Biochemist: The target is a Tox-PL-2 domain-containing protein from Cyanophyceae, possibly just one domain of it, and the binder is a nanobody.

Target sequence: MSNNSQFPDEQIYQQIAQIIQKYKLLECAECAAAIKNWLKANQINGIHLKIKLVGRGLFIVSKRWDNGQTSITQNGTHYGIEARGKVFDNLSTFGLTREEWIVDFDCPSGKFIIEEIEKF

Starting design: QWQLVESGGGLVQAGGSLRLSCTASGFTISRANTGWYRQTAGNEREWVAFIANDDDIDYADSVKGRFTISRDNAKNTVYLQMNSLKPEDTAVYYCAAVARRDGRLPVYWGQGTPVTVSS

In silico complex, binder last:
Amino acid sequence: MSNNSQFPDEQIYQQIAQIIQKYKLLECAECAAAIKNWLKANQINGIHLKIKLVGRGLFIVSKRWDNGQTSITQNGTHYGIEARGKVFDNLSTFGLTREEWIVDFDCPSGKFIIEEIEKF
Amino acid sequence: QWQLVESGGGLVQAGGSLRLSCTASGFTISRANTGWYRQTAGNEREWVAFIANDDDIDYADSVKGRFTISRDNAKNTVYLQMNSLKPEDTAVYYCAAVARRDGRLPVYWGQGTPVTVSS
């Protein structure tokens, strides 16, 4: 018997959205940690994702934030949490599929490295 | 109003030199991270050079040894000195800067300055 299915997906998404609302731009690591801790406390599996620039660059932007006019990072990295088919971060209360999440970002080279930091 | 303006592009023969300028207004360039980028028609933008607010500098492999980025804080300007130019360096060159403003990191782009290197 699996405990991973105690919540309907929409209930999980709504709870994550409420967590996200507590965080500001440039607090992506803190937001990801809060989402991950809640998921773990409720025995919901997920993946902690990192997107980072290839090499040394200036910025990452997201169309979800300020129409892509503001860097969402100070150090060329950003984090998200994937759960139940959606990736969540501090930039919007809704989740995106992993493909949608990656494509939402831009940087001067257009190239990123995606890492799965932790499967939990 | 925060702006970046590039200048110094033009037509030059292969083996020649140009110096591009990127002048900031409305903010202090020495507090920004600044880069030079270039783009040919129908292609992705290519990073060329980078200078951080702490003076850390880096270059794309394709330009190392030929191009030099520098900053003149008194003139609020970042330069790209381009030597030993090749036809492959033909592109529109853009500067971009990221500086903190009101707890955010807005991205500023110049308008671009065309460089043509003839064989």

How does this design sit?

Structural biologist: All structures and outcomes here are computed predictions, with nothing measured in an experiment. Numbering runs sequentially along each chain and follows no antibody scheme.

The nanobody lies against target loops. Its framework residues Tyr37 and Trp109, with Phe50 in CDR2 and Val98 and Val107 in CDR3, cover the target's hydrophobic Leu58, Phe59 and Pro108. The CDR3 backbone hydrogen-bonds to the backbone of target Gln69 and Ser71. Binder Asp56 and Glu44 form salt bridges with target Arg56 and Lys111, respectively.

Biochemist: What happens in the first step, N33F in CDR1 with V107Y in CDR3?

Structural biologist: Predicted binding is weaker. Binder Asn33 only grazes target Leu58, whereas Val107 rests against target Phe59 and Ser71. The variant has no reliable placement, so its contacts are unknown. A tyrosine may crowd the valine's site, but either mutation could be responsible.

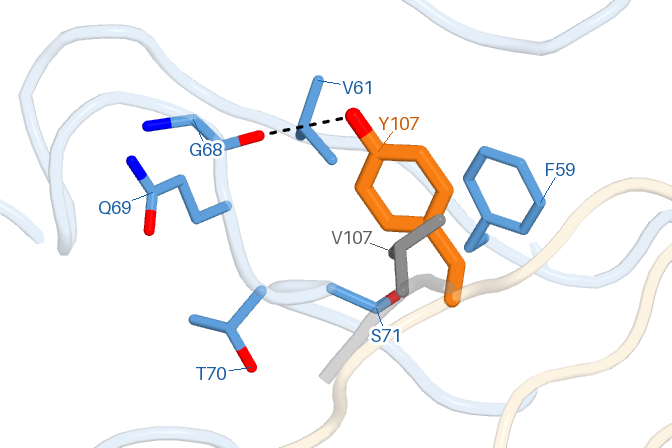
V107Y near target Phe59, Gln69 and Ser71, with the old side chain gray, the new one orange and target residues blue. Here and below, any dashes link polar atoms that lie close in one sampled model; the text counts only contacts that most of the models share.

Biochemist: And V98W alone, in CDR3?

Structural biologist: That design is far less likely to bind, by the model. Binder Val98 sits against target Leu58 and Phe59, and with tryptophan no convincing complex emerges. Although the patch is hydrophobic, a broad, rigid ring probably fits it poorly.

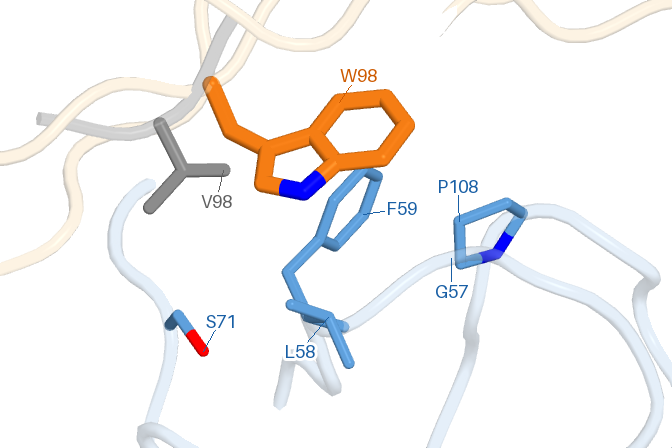
V98W beside target Leu58 and Phe59.

Biochemist: What about V98L together with F50W in CDR2?

Structural biologist: Predicted binding is much weaker. Binder Phe50 lies against target Arg56 and Leu58, so both mutations enlarge side chains that meet that leucine. Crowding is plausible, but the variant's position is uncertain and the effects cannot be separated.

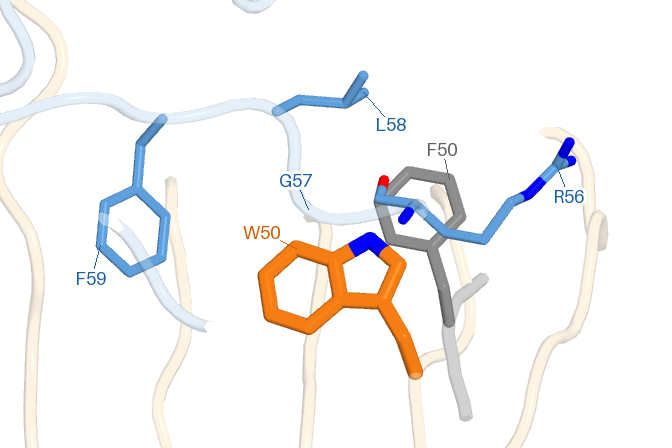
F50W beside target Arg56 and Leu58.

Biochemist: How do L105H and V107T, both in CDR3, fare?

Structural biologist: By the model, they make binding far less likely. Binder Leu105 touches target Leu26, Ser71 and Gln74, while Val107 covers target Phe59. Both replacements add polarity, and no dependable arrangement results. Threonine is shaped like valine, but burying its hydroxyl against an aromatic ring could be costly.

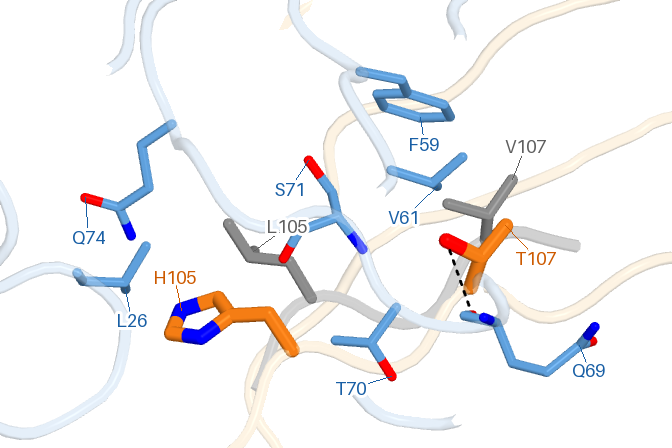
L105H and V107T with target Leu26, Phe59, Ser71 and Gln74.

Biochemist: And F50Q with V107L?

Structural biologist: Predicted binding weakens, so the starting design remains the running best. Glutamine removes the ring that meets target Arg56 and Leu58, and leucine lengthens the side chain facing target Phe59. Either might disturb the fit, but there is no trustworthy complex to inspect.

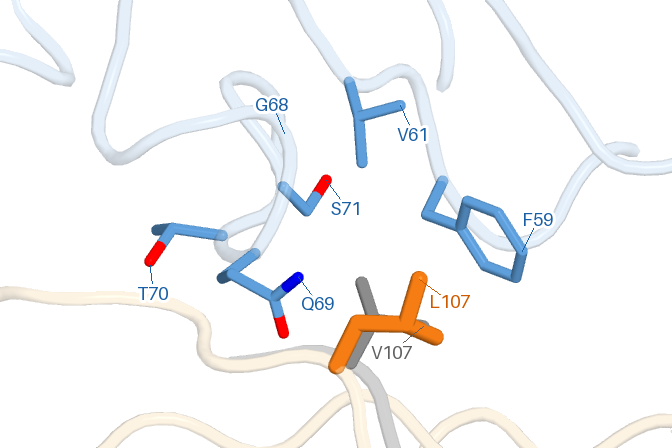
V107L near target Phe59, Val61 and Ser71.

Biochemist: What comes of N53S in CDR2 with V107P?

Structural biologist: This design is more likely to bind, by the model, and becomes the running best with both mutations. Binder position 53 has no persistent contact before or after. Pro107 stays against target Phe59 but, lacking a backbone NH, gives up the hydrogen bond to target Gln69. Elsewhere, binder Tyr37 and Trp47 gain hydrogen bonds to the backbones of target Leu58 and Arg56, respectively, and Trp47 meets target Gly55. Proline may stiffen CDR3 in a shape that seats the framework better, though the serine could contribute.

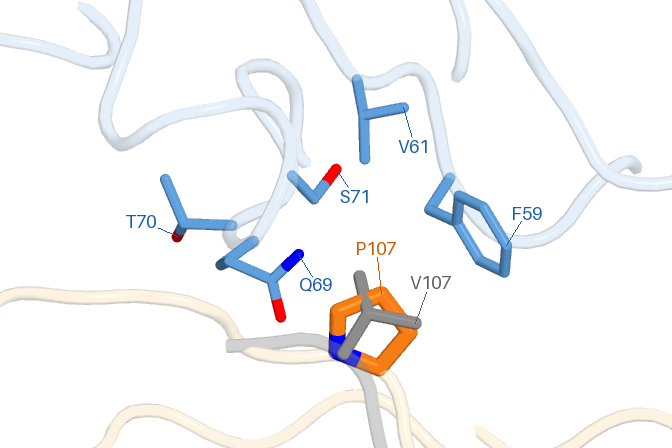
V107P beside target Phe59, Val61 and Gln69.

Biochemist: From there, what do F50A and P107Q do?

Structural biologist: They make predicted binding far weaker. Alanine removes most of the side chain lying on target Arg56 and Leu58, while glutamine puts a flexible, polar group where proline meets target Phe59. The variant cannot be placed reliably, and lost hydrophobic contact at either site could be why.

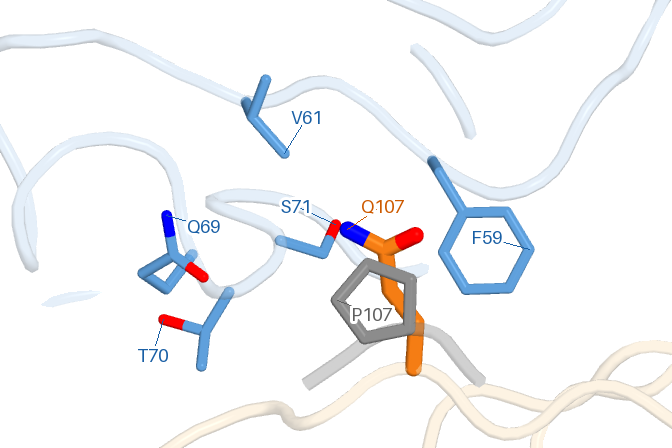
P107Q near target Phe59, Val61 and Thr70.

Biochemist: And P106V, in CDR3?

Structural biologist: Predicted binding is stronger, and the mutation joins the running best. Binder Pro106 only brushes target Gln69 and Thr70, and valine has no lasting contact, so the effect looks indirect. Binder Tyr37 and Arg45 now touch target Ser109, and Arg45 hydrogen-bonds to the backbone of target Pro108. The recently gained hydrogen bonds from Tyr37 and Trp47 disappear, as does binder Leu105's contact with target Leu26. Replacing one of the adjacent prolines may let the nanobody settle differently.

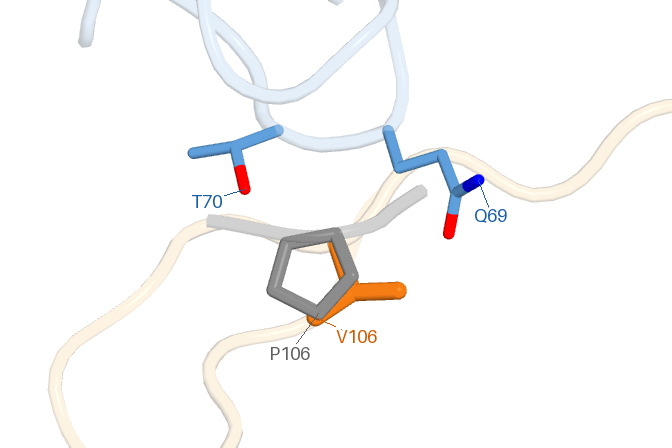
P106V with target Gln69 and Thr70.

Biochemist: What does F50D do?

Structural biologist: Predicted binding is about the same, so phenylalanine stays. Aspartate exchanges the ring's packing against target Arg56 and Leu58 for a salt bridge with that arginine. Binder Asp56 gains a hydrogen bond to it too, while Trp47 loses its packing on target Gly55 and Arg56. Binder Arg45 trades its bond to target Pro108 for a salt bridge with target Asp106 and a bond to the neighboring Cys107 backbone. The polar gains seem to offset the lost packing.

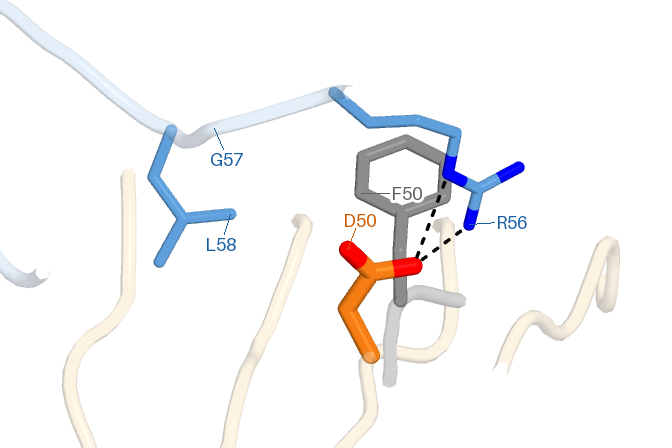
F50D beside target Arg56, Gly57 and Leu58.

Biochemist: How about L105H by itself?

Structural biologist: The design is about as likely to bind, by the model, and leucine is retained. Histidine preserves the backbone hydrogen bond with target Ser71 and the contact with target Gln74, while binder Arg104 gains packing against target Thr70. This tolerance points toward V107T as the trouble in the earlier pair, although the surrounding design has since changed.

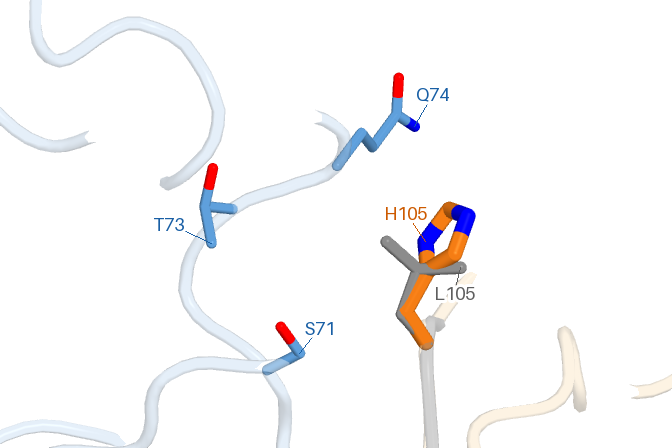
L105H near target Ser71, Thr73 and Gln74.

Biochemist: And P107L?

Structural biologist: Predicted binding is far weaker. In the running best, Pro107 nestles among target Phe59, Val61, Gln69 and Thr70, and with leucine no credible complex is found. Hydrophobicity alone is apparently insufficient here. The site probably needs compactness, proline's backbone constraint, or both.

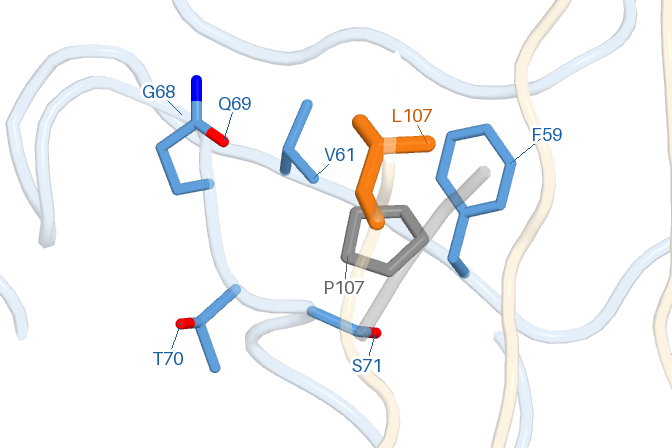
P107L among target Phe59, Val61, Gln69 and Thr70.

Biochemist: What happens with D56W, in CDR2?

Structural biologist: There is little change in predicted binding, and the mutation is not kept. Binder Asp56's salt bridge with target Arg56 gives way to a glancing touch. Binder Trp47 and Asp58 also lose packing on target Gly55 and Arg56, respectively. However, binder Tyr37 gains a hydrogen bond to that arginine's backbone, and Arg45 again shifts from target Pro108 to Asp106 and Cys107. The original bridge seems dispensable when other contacts adjust.

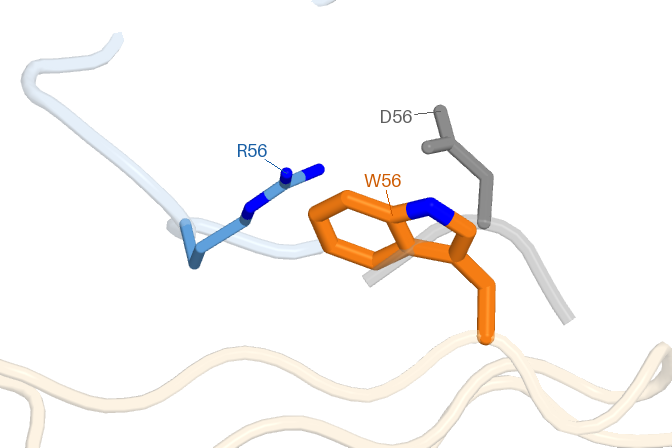
D56W beside target Arg56.

Biochemist: What about A52G in CDR2 with V98R?

Structural biologist: The model makes this design more likely to bind, and both mutations enter the running best. Neither residue at binder position 52 holds a steady contact. Arg98 keeps valine's packing against target Leu58 and Phe59 and adds hydrogen bonds to the backbones of target Leu58 and Gln74. Unlike tryptophan, arginine has a slender, flexible stem that can plausibly follow the hydrophobic patch while its tip reaches carbonyl oxygens. Still, this step does not separate it from the glycine.

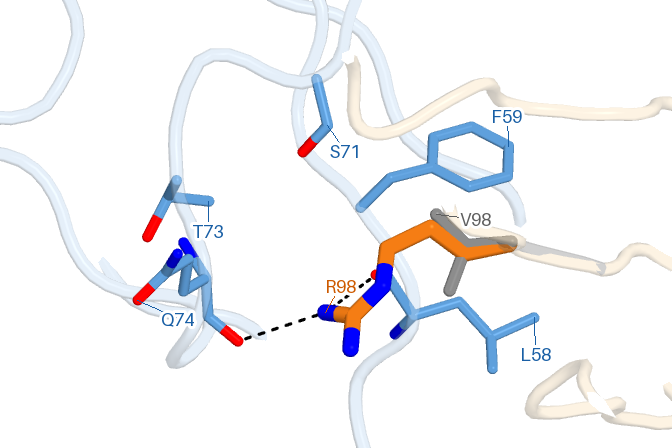
V98R with target Leu58, Phe59 and Gln74.

Biochemist: How do R104K and Y108E, in CDR3, compare with that?

Structural biologist: Their predicted binding is weaker. Binder Arg104 by now forms a salt bridge with target Asp66 and hydrogen bonds to target Thr70 and the Gln69 backbone. Lysine keeps the bridge and touches Thr70 but loses those bonds, perhaps because it lacks arginine's broad array of donors. Binder position 108 only skims target Phe59 either way. Binder Ala96 and Pro107 also lose contact with target Phe59 and Val61, respectively, and either mutation could contribute.

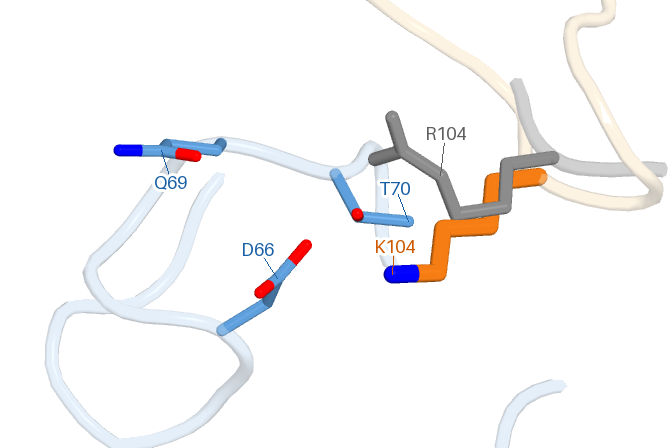
R104K near target Asp66, Gln69 and Thr70.

Biochemist: And G35R in CDR1 with D58N in CDR2?

Structural biologist: Binding is much less likely, by the model. Binder Gly35 lies just within reach of target Leu58, where an arginine may not fit. Binder Asp58 packs against target Arg56 and forms a salt bridge that neutral asparagine cannot make. With no settled position for the variant, both explanations remain open.

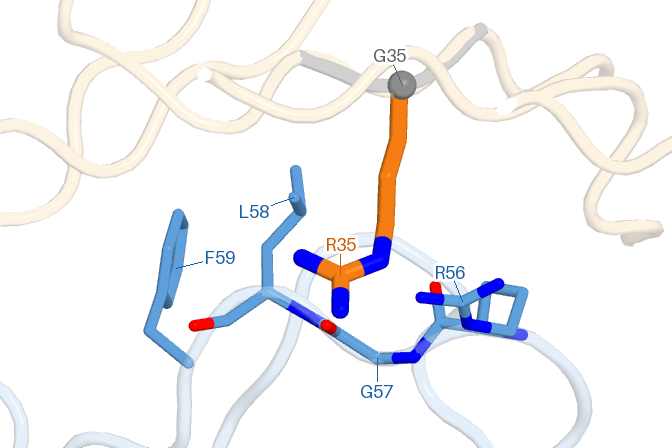
G35R, with the variant laid onto the earlier design's pose, near target Arg56, Leu58 and Phe59.

Biochemist: What do R100Y and L105Q do in CDR3?

Structural biologist: Predicted binding is essentially unchanged, and neither is carried forward. Binder Arg100 scarcely reaches target Gln74, and tyrosine finds no regular partner. Gln105 keeps the backbone bond with target Ser71 and packing on Gln74, while binder Arg104 adds packing on target Thr70. As with histidine, the backbone at 105 seems to matter more than the side chain.

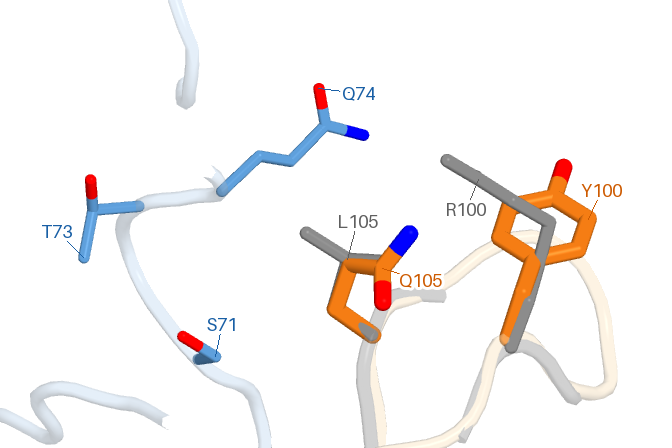
L105Q and R100Y with target Ser71, Thr73 and Gln74.

Biochemist: What about D58Y with A97L in CDR3?

Structural biologist: The pair gives far weaker predicted binding. Tyrosine removes the charge that pairs binder Asp58 with target Arg56. Binder Ala97 has only marginal contact with target Leu58 and Phe59, but a larger residue might distort the base of CDR3. The complex is too uncertain to distinguish these causes.

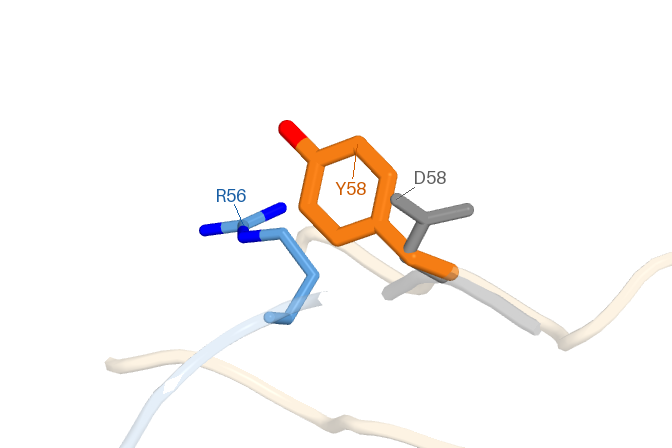
D58Y, with the variant laid onto the earlier design's pose, beside target Arg56.

Biochemist: And T34I in CDR1 with P107E?

Structural biologist: That variant is far less likely to bind, by the model, and has no dependable placement. Binder Thr34 hardly touches target Leu58, so its contacts explain little. Glutamate brings length and charge into proline's niche by target Phe59 and Val61, a likely penalty, though T34I may share the blame.

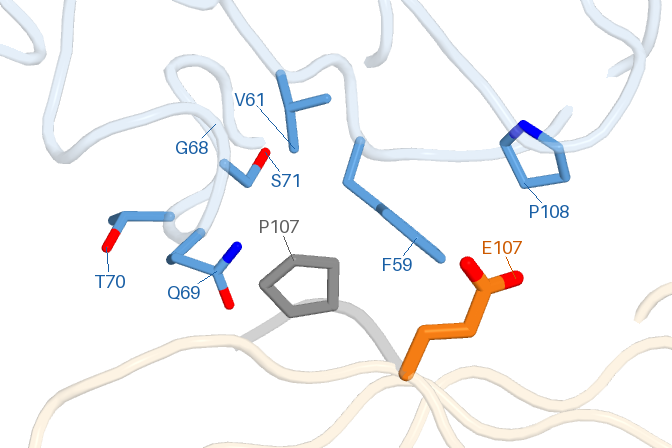
P107E among target Phe59, Val61, Gln69 and Thr70.

Biochemist: Which design is best overall?

Structural biologist: The one carrying A52G, N53S, V98R, P106V and V107P. Its predicted binding is far stronger than the starting design's, and its interface is modelled with confidence.

Final design: QWQLVESGGGLVQAGGSLRLSCTASGFTISRANTGWYRQTAGNEREWVAFIGSDDDIDYADSVKGRFTISRDNAKNTVYLQMNSLKPEDTAVYYCAARARRDGRLVPYWGQGTPVTVSS

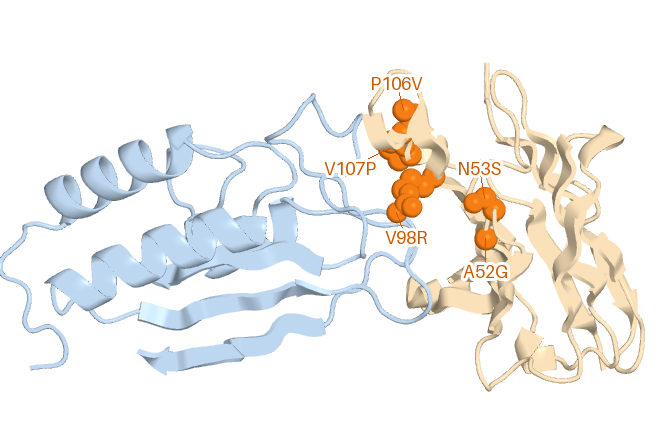
The whole final complex, with the target pale blue, the binder pale orange and side chains that differ from the start as orange spheres.

Biochemist: So what does this target want from a binder?

Structural biologist: The predictions favor close coverage of target Leu58, Phe59 and Pro108 by the binder's aromatic Tyr37 and Trp109, small Ala96 and compact Pro107. They favor a slender arginine at binder position 98 that both packs and hydrogen-bonds, although it and Pro107 each arrive with another mutation. Valine is preferred to proline at binder position 106.

Around that core, binder Trp47, Phe50, Asp56 and Asp58 surround target Arg56, Arg104 engages target Asp66, Gln69 and Thr70, and Arg45 reaches target Pro108 and Ser109. There is some freedom: binder position 50 accepts aspartate, 56 accepts tryptophan, and 105 accepts histidine or glutamine with its backbone bond intact.

The predictions most clearly disfavor tryptophan at binder position 98 and leucine at 107. Paired mutations also suggest avoiding polar or bulky residues at 107, enlarging Gly35 or Ala97, and giving up Asp58's charge or Arg104's hydrogen bonds.